# Binding around a loop tyrosine of a UPF0102 protein

A tyrosine on a target loop stood out in this site, surrounded by side chains from two helices of an 82-residue minibinder. The target was the UPF0102 protein US96_C0013G0009 from the Microgenomates group, possibly a single domain of it. Nothing here was measured: every structure and outcome was a prediction.

Target sequence: MSEIQARRDHGEKLEFMKISNPTARMGEDLAANFLKKKGYKIIDRNFRLGYGEIDIIAVKKNTLVFVEVKTRRGSLYGTPFEQISSNKLRTIVRTAQFYKLNNPKLPGSLRIDAIGVILDENMNLKDLQHIENITL

Starting binder: MKEFNRNIYEFFGDLGKLEFRARNDGSMTEKDIKKEVRKIKKKYIKKLKEAVAKDAKLKDLGGFDYKLFIEDFGDYPLEILQ

Modelled complex:
């Protein structure tokens, strides 16, 4: 985790957000750009609520989408995108529900997505996988 | 809503204090930590219930289940200290 964890949390709580891993930051930027090109409107990034974390929050049509981004560097792996643990998924769901509770004008249809980003050794995008609705 | 959210933030504050103590107090056992977790969960379920009772807007939380929220996050110090 970062040396200093700073977040903006539902308005007036001002904490500094610091991304300590350049690979993770690159992957999140690439994921956000991918989503914009696919018609998503990015609402927030790097939302934190205690132990809860959501990398990207976006809207498309009438769906509020919470995205977990996982970034890896190196050669193409022999297995698909890593699964998010059930404990992690539960905390993402609880955090997302709290976000919606505090943003009542956003769409009421919620969806949790994952984006896997694979970078080559030179930090160039090698592959990007977007998996919608990972709560199933 | 301000009181409800304040309790959520304070809940995480209390969990963070517990995590800090557990990392820095060599006398705290897993049993001690479990006991403190139960105390924190009970405290904040009660406080959130009271906050909901005071605010008509919170009687329909739109599917947000604060009891599950507290239960799911309340165990976090046990998970990260193992």
């Amino acid at each position: 985790m970062s040396e200093i964890q700073a977040r903006r949390d539902h308005g007036e709580k001002l904490e500094f957000m610091k991304i300590s891993n350049p690979t993770a930051r690159m992957g999140e930027d690439l994921a956000a750009n991918f989503l914009k090109k696919k018609g998503y409107k990015i609402i927030d990034r790097n939302f934190r609520l205690g132990y809860g974390e959501i990398d990207i929050i976006a809207v498309k049509k009438n769906t509020l989408v919470f995205v977990e981004v996982k970034t890896r560097r190196g050669s193409l792996y022999g297995t698909p995108f890593e699964q998010i643990s059930s404990n992690k998924l539960r905390t993402i769901v609880r955090t997302a529900q709290f976000y919606k509770l505090n943003n009542p004008k956003l769409p009421g249809s919620l969806r949790i997505d994952a984006i896997g980003v694979i970078l080559d050794e030179n930090m160039n995008l090698k592959d990007l996988q977007h998996i919608e609705n990972i709560t199933l | 809503m301000k009181e409800f959210n304040r309790n959520i933030y304070e809940f995480f504050g209390d969990l963070g204090k517990l995590e800090f103590r557990a990392r820095n107090d060599g006398s705290m056992t897993e049993k001690d930590i479990k006991k403190e977790v139960r105390k924190i969960k009970k405290k904040y379920i009660k406080k959130l219930k009271e906050a909901v009772a005071k605010d008509a807007k919170l009687k329909d939380l739109g599917g947000f289940d604060y009891k599950l929220f507290i239960e799911d996050f309340g165990d976090y110090p046990l998970e990260i200290l193992q």

That tyrosine, Tyr51, lay in a short target segment running from Leu49 to Gly52. A target helix supplied the other main surface, including Arg90, Arg94, Phe98 and Leu101. The binder met both with helices 1 and 3, aided by loop residues. In each round, a script made changes to the incumbent, the best binder so far.

## Round 1: p.Tyr9Glu, p.Phe12Leu, p.Glu19Gln

In binder helix 1, Tyr9 rested on target Leu49 and Phe98, Phe12 covered target Leu49, Gly50 and Tyr51, and Glu19 hydrogen-bonded to that tyrosine. Predicted affinity was lower, so the starting design stayed.

Glu9 found no steady partner, Leu12 missed target Tyr51, and Gln19 only grazed it. Removing two rings and a hydrogen bond probably loosened the helix's hold.

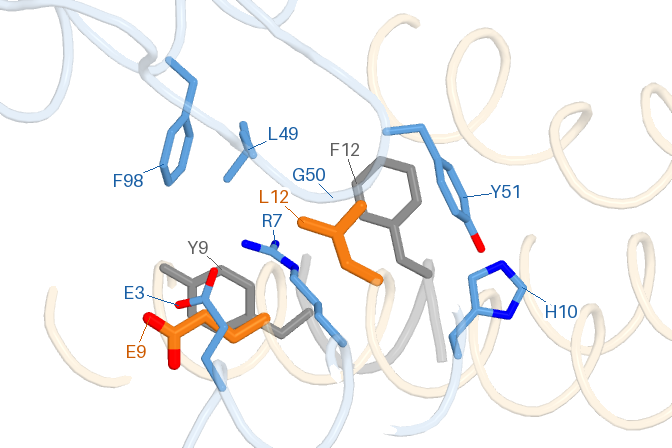
Binder p.Phe12Leu and p.Tyr9Glu, with old side chains gray, new ones orange, and target residues, including Leu49, Tyr51 and Phe98, blue. These views use one predicted model apiece and draw its polar contacts as dashes; the description keeps to bonds found in a majority of the models.

## Round 2: p.Phe12Ser, p.Phe64Val

Binder Phe12 lay over the target's tyrosine loop, while Phe64, in a binder loop, contacted target Gln97, Phe98 and Leu101. Computed binding went down sharply.

The variant could not be placed reliably. Shrinking two aromatic residues plausibly removed too much nonpolar surface.

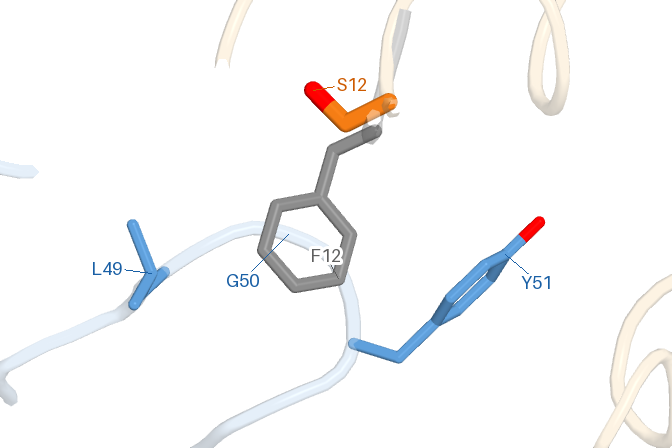
Binder p.Phe12Ser, overlaid on the earlier pose, with target Leu49, Gly50 and Tyr51.

## Round 3: p.Leu15Phe, p.Glu79Thr

Leu15 in binder helix 1 leaned on target Tyr51, and Glu79 in helix 3 brushed target Asn87. The pair was predicted to be very harmful.

No dependable pose emerged. A rigid ring may have fitted poorly at position 15, although its effect was not isolated.

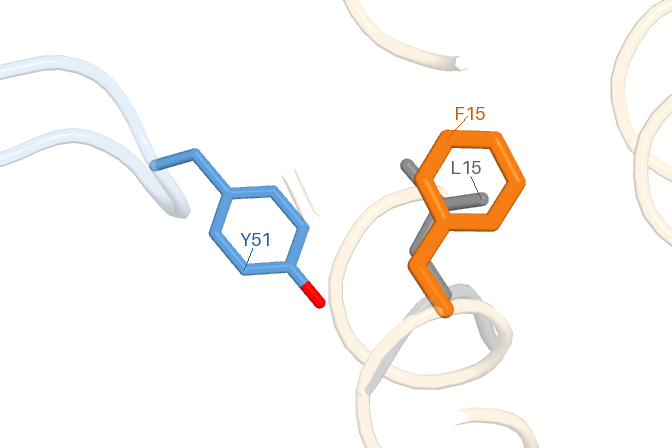
Binder p.Leu15Phe, overlaid on the earlier pose, with target Tyr51.

## Round 4: p.Leu15Phe, p.Leu61Val

The same replacement beside target Tyr51 came with a change at binder loop residue Leu61, which skimmed target Leu101. Predicted affinity was much lower.

Val61 settled against target Leu101, but Phe15 hardly reached Tyr51, and binder Phe12 and Phe73 both lost that tyrosine. This suggested that extra bulk at position 15 disturbed neighbouring contacts.

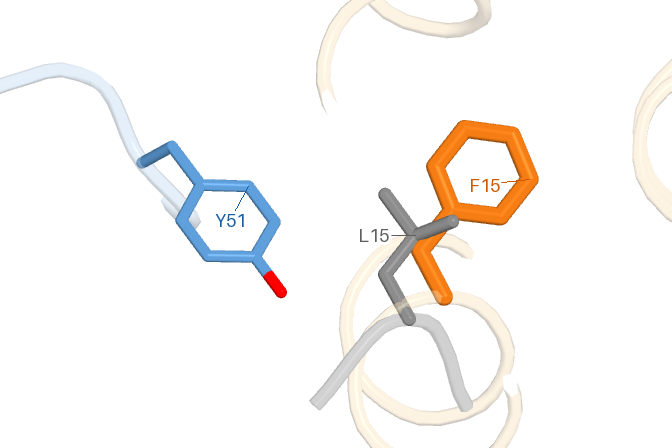
Binder p.Leu15Phe with target Tyr51.

## Round 5: p.Phe12Trp, p.Leu68Phe, p.Tyr76Phe

Binder Phe12 spanned the tyrosine loop; in helix 3, Leu68 met target Arg94 and Tyr76 met target Tyr51. Computed binding went far down.

Each new residue kept those partners, yet binder Asn5, Leu15 and Phe73 lost packing with target Phe98, Tyr51 and Gly52, respectively. The larger side chains may have propped the surfaces apart.

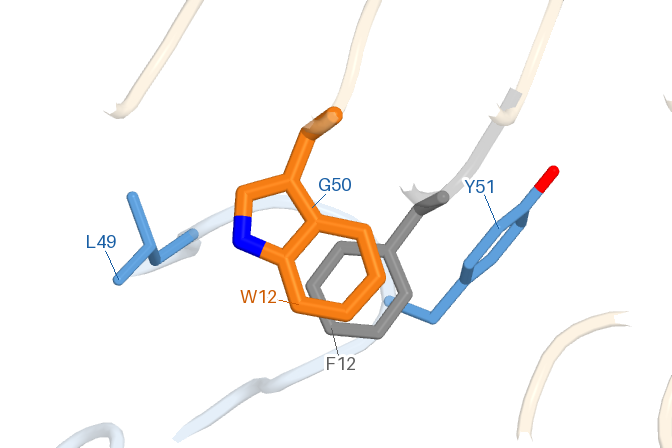
Binder p.Phe12Trp with target Leu49, Gly50 and Tyr51.

## Round 6: p.Ile8Gln, p.Phe73Trp

Ile8 in binder helix 1 touched target Leu49 and Phe98, while Phe73 in helix 3 nestled among target Tyr51, Gly52, Thr91 and Arg94. These changes were predicted to be strongly harmful.

The pose was uncertain. An amide on a nonpolar patch, an oversized indole, or both could have been responsible.

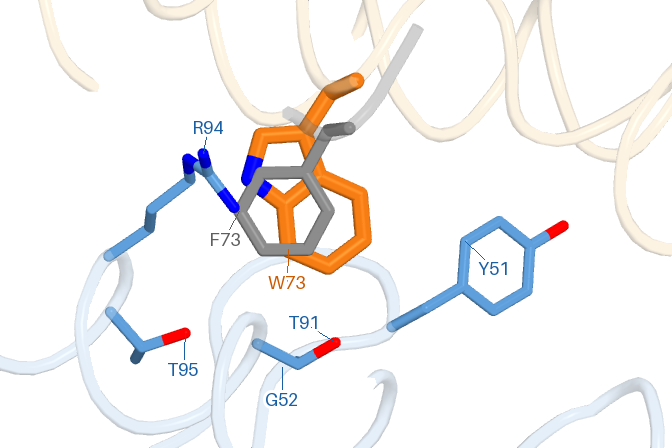
Binder p.Phe73Trp with target Tyr51, Gly52, Thr91, Arg94 and Thr95.

## Round 7: p.Leu15Val, p.Phe64Glu, p.Phe73Met

Binder Leu15 and Phe73 both bordered target Tyr51, and Phe64 sat on the target helix. The combination was predicted to be harmless but brought no clear gain, so the incumbent remained.

The binder shifted. Val15 and Glu64 had no steady contacts, Met73 only brushed target Arg94, and some packing elsewhere disappeared. New packing of binder Phe12, Glu19 and Leu61 against target Arg94, Tyr51 and Pro104, respectively, may have compensated.

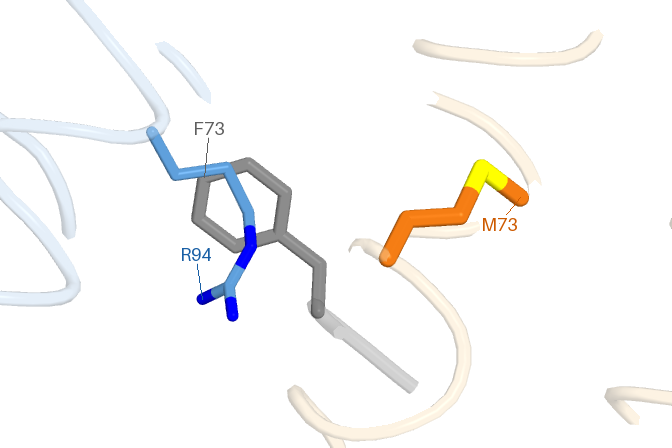
Binder p.Phe73Met with target Arg94, the old binder overlaid on the new pose.

## Round 8: p.Gly16Trp, p.Gly63Asn, p.Phe64Asn

Gly16 in binder helix 1 scarcely reached target Tyr51. In the binder loop, Gly63 grazed target Gln97, and Phe64 covered that residue, Phe98 and Leu101. Predicted affinity came out far lower.

Without a trustworthy pose, contacts offered no explanation. The bulky tryptophan and the altered loop were both possible causes.

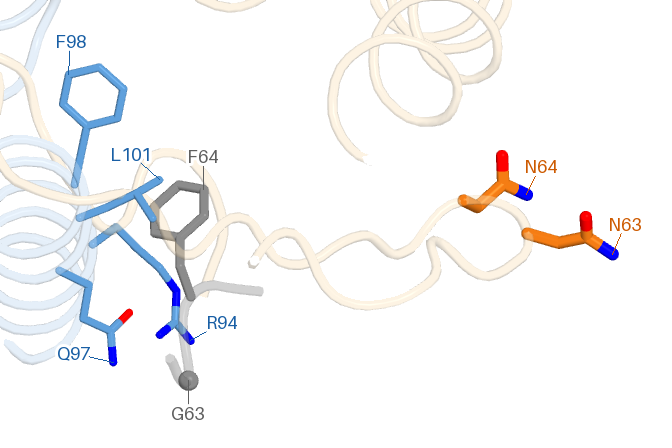
Binder p.Phe64Asn and p.Gly63Asn, overlaid on the earlier pose, with target Arg94, Gln97, Phe98 and Leu101.

## Round 9: p.Ile8Trp, p.Leu68Gln, p.Phe69Tyr

Binder Ile8 and helix 3 residue Phe69 shared target Leu49, while Leu68 and Phe69 flanked target Arg94. Computed binding went down steeply.

No reliable arrangement was found. Arginine's hydrocarbon stem often suits nonpolar neighbours, so added polarity there may have hurt, as may crowding at position 8.

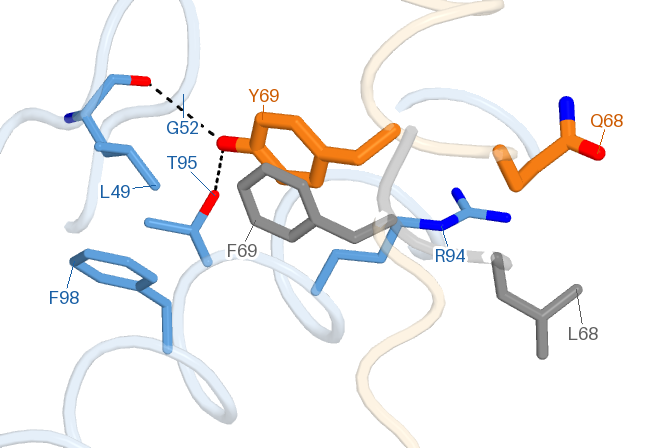
Binder p.Phe69Tyr and p.Leu68Gln with target residues including Leu49, Arg94 and Phe98.

## Round 10: p.Phe4Tyr, p.Phe12Lys, p.Phe73Leu

Phe4 in binder helix 1 contacted target Leu101, and Phe12 and Phe73 both engaged target Tyr51. Replacing them left predicted affinity much lower.

In a different pose, Tyr4 had no steady partner, Lys12 formed a backbone hydrogen bond with target Asn102, and Leu73 met target Leu49. The phenylalanines had probably helped set the original orientation together.

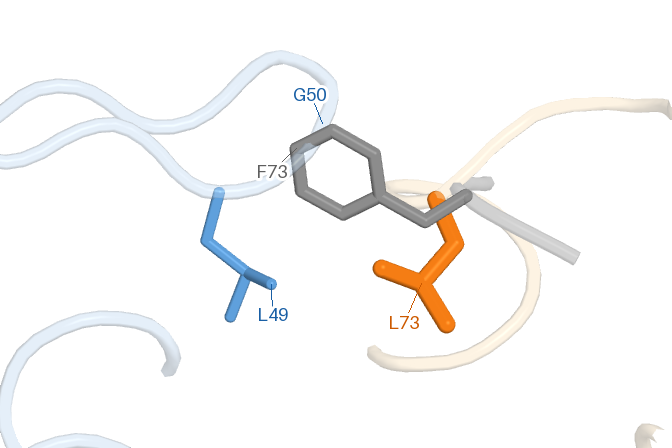
Binder p.Phe73Leu with target Leu49 and Gly50, the old binder overlaid on the new pose.

## Round 11: p.Met1Leu, p.Phe12Glu, p.Leu68Tyr

The binder's terminal Met1 lay against target Leu101, Phe12 against the tyrosine loop, and Leu68 against target Arg94. This set was predicted to be very harmful.

The pose moved. Leu1 touched target Leu101 and Asn102, Glu12 hydrogen-bonded to the target Gly50 backbone, and Tyr68 merely skimmed Arg94. Binder Leu15 and Glu19 lost their interactions with target Tyr51. The new hydrogen bond apparently could not repay these losses.

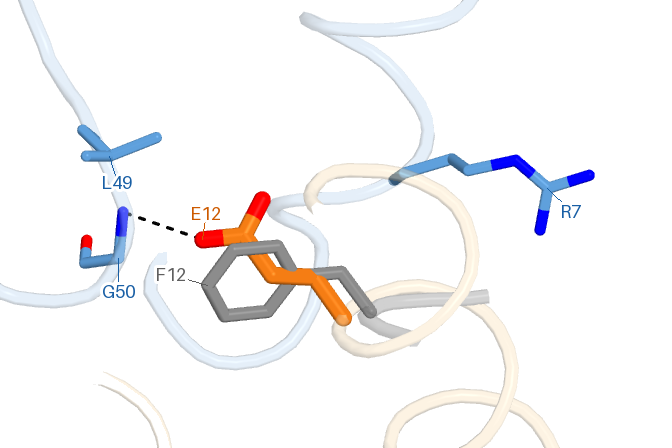
Binder p.Phe12Glu with target Arg7, Leu49 and Gly50, the old binder overlaid on the new pose.

## Round 12: p.Phe12Thr, p.Glu79Thr

Binder Phe12 covered target Leu49 through Tyr51, whereas Glu79 made only glancing contact with target Asn87. Computed binding went down by a wide margin.

The binder's placement was unresolved. Threonine, small and branched near the backbone, probably replaced the ring poorly and may also have weakened the helices.

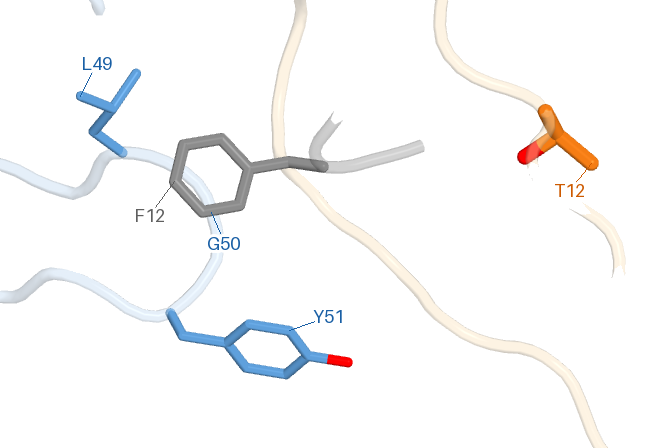
Binder p.Phe12Thr, overlaid on the earlier pose, with target Leu49, Gly50 and Tyr51.

## Round 13: p.Gly16Tyr, p.Lys67Glu

Binder Gly16 just reached target Tyr51, and Lys67 in helix 3 had no steady target partner. Predicted affinity was higher, and both changes entered the incumbent.

Tyr16 lay against target Gly50 and Tyr51 and hydrogen-bonded to the Gly50 backbone, while Glu67 made no lasting contact. Filling the space beside glycine with a ring and hydroxyl was the likelier cause, though neither change was tested alone. Tryptophan, tried here alongside other changes in round 8, is larger and lacks that hydroxyl.

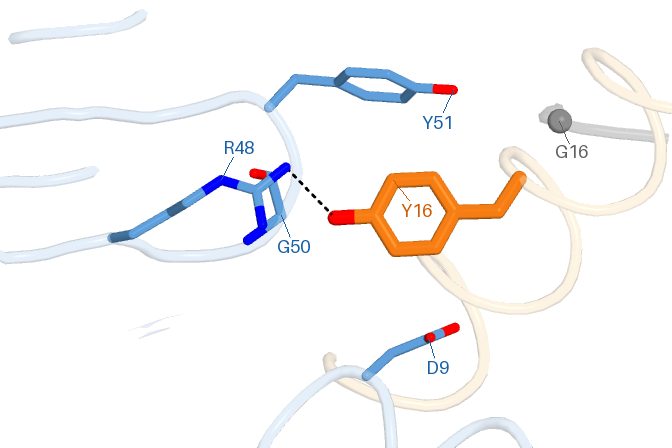
Binder p.Gly16Tyr with target Asp9, Arg48, Gly50 and Tyr51.

## Round 14: p.Ile70Val, p.Gly74Ser, p.Pro77Phe

In the new incumbent's helix 3, Ile70 and Gly74 lacked steady target contacts, and Pro77 now only grazed target Tyr51. Computed binding went up, and all three changes were carried forward.

Phe77 pressed against target Tyr51, while Val70 and Ser74 remained without partners. Binder Tyr76 gained packing with target Asn87 and Lys88, and Glu79 a hydrogen bond to target Ser85. The added ring may have helped, and replacing glycine and proline may have steadied the helix; these effects could not be separated.

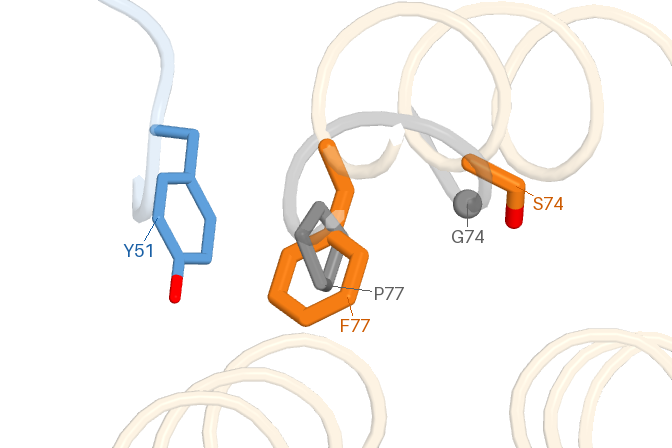
Binder p.Pro77Phe and p.Gly74Ser with target Tyr51, the old binder overlaid on the new pose.

## Round 15: p.Phe4Leu, p.Phe64Ser, p.Leu68Lys

Binder Phe4 and Phe64 shared target Leu101, and Leu68 adjoined target Arg94. Against the updated incumbent, predicted affinity was far lower.

No convincing pose appeared. Less nonpolar cover on the target helix and a positive charge beside its arginine were plausible reasons.

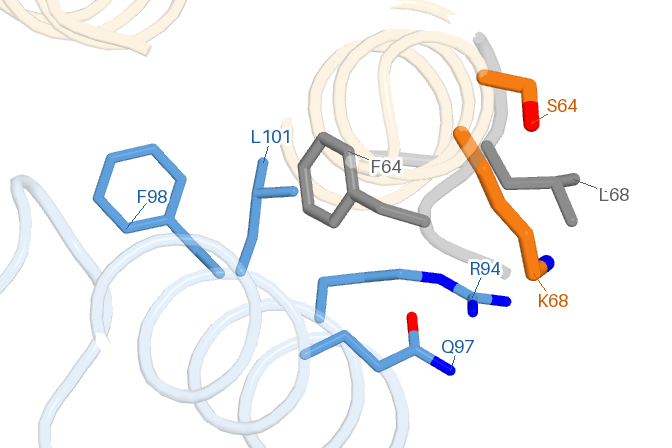
Binder p.Phe64Ser and p.Leu68Lys, overlaid on the earlier pose, with target Arg94, Gln97, Phe98 and Leu101.

## Round 16: p.Glu19Asp, p.Glu79Arg

Binder Glu19 hydrogen-bonded to target Tyr51, and Glu79 to target Ser85 and Asn87. Computed binding was essentially unchanged, and the incumbent stayed.

Asp19 preserved the tyrosine hydrogen bond. Arg79 lost the bond to target Ser85 but still bonded to and rested on Asn87. A neutral amide can both donate and accept hydrogen bonds, which may explain why either charge served.

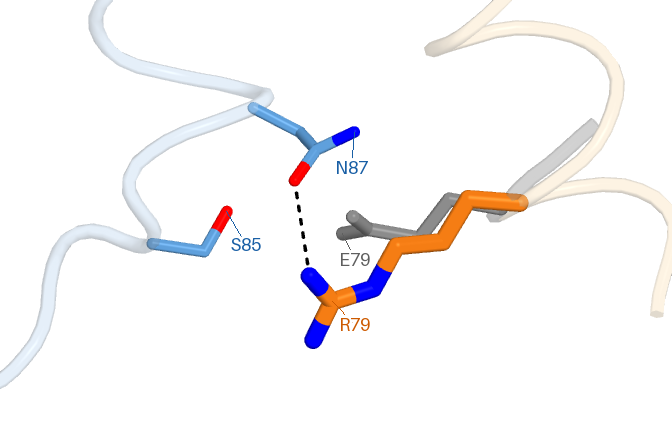
Binder p.Glu79Arg with target Ser85 and Asn87.

## The resulting binder

The best design came from round 14 and carried p.Gly16Tyr, p.Lys67Glu, p.Ile70Val, p.Gly74Ser and p.Pro77Phe. Its predicted affinity was far higher than the starting binder's, and its interface was modelled with confidence.

Final binder: MKEFNRNIYEFFGDLYKLEFRARNDGSMTEKDIKKEVRKIKKKYIKKLKEAVAKDAKLKDLGGFDYELFVEDFSDYFLEILQ

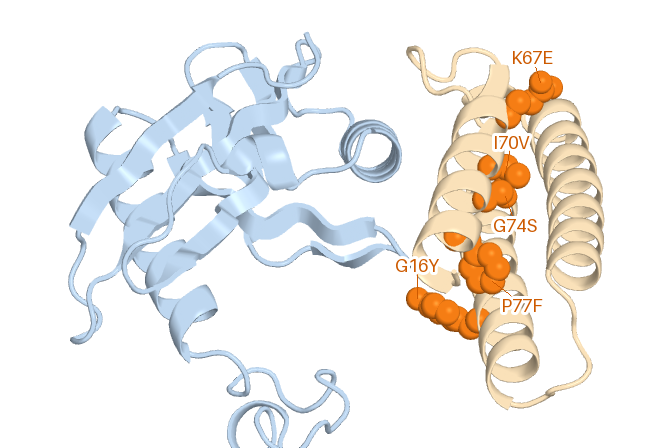
The whole final complex, with the target pale blue, the binder pale orange, and side chains differing from the start as orange spheres.

## What this target wanted

The predictions favored enclosing the target's Tyr51 loop with binder aromatics at positions 12, 16, 73, 76 and 77, supported by aliphatic Leu15 and Ile80 and a carboxylate at 19. Both gains included a new ring where contact had been marginal. Every variant replacing Phe12 fared worse, as did both carrying Phe15, though always alongside other changes.

Along the target helix, the favored binder placed nonpolar Phe4, Ile8, Tyr9 and Phe64 over the target's Phe98 and Leu101 patch. Binder Leu68 and Phe69 flanked target Arg94, Asp72 formed salt bridges with target Arg90 and Arg94, and a long polar residue at 79 reached target Asn87. Asp72 was never varied, so its importance remained an inference.

The predictions generally disfavored enlarging residues that already fitted or making nonpolar contacts polar, although a shifted pose once absorbed the loss of binder Phe64 and Phe73. They favored keeping the established packing and filling the room left around the target's tyrosine.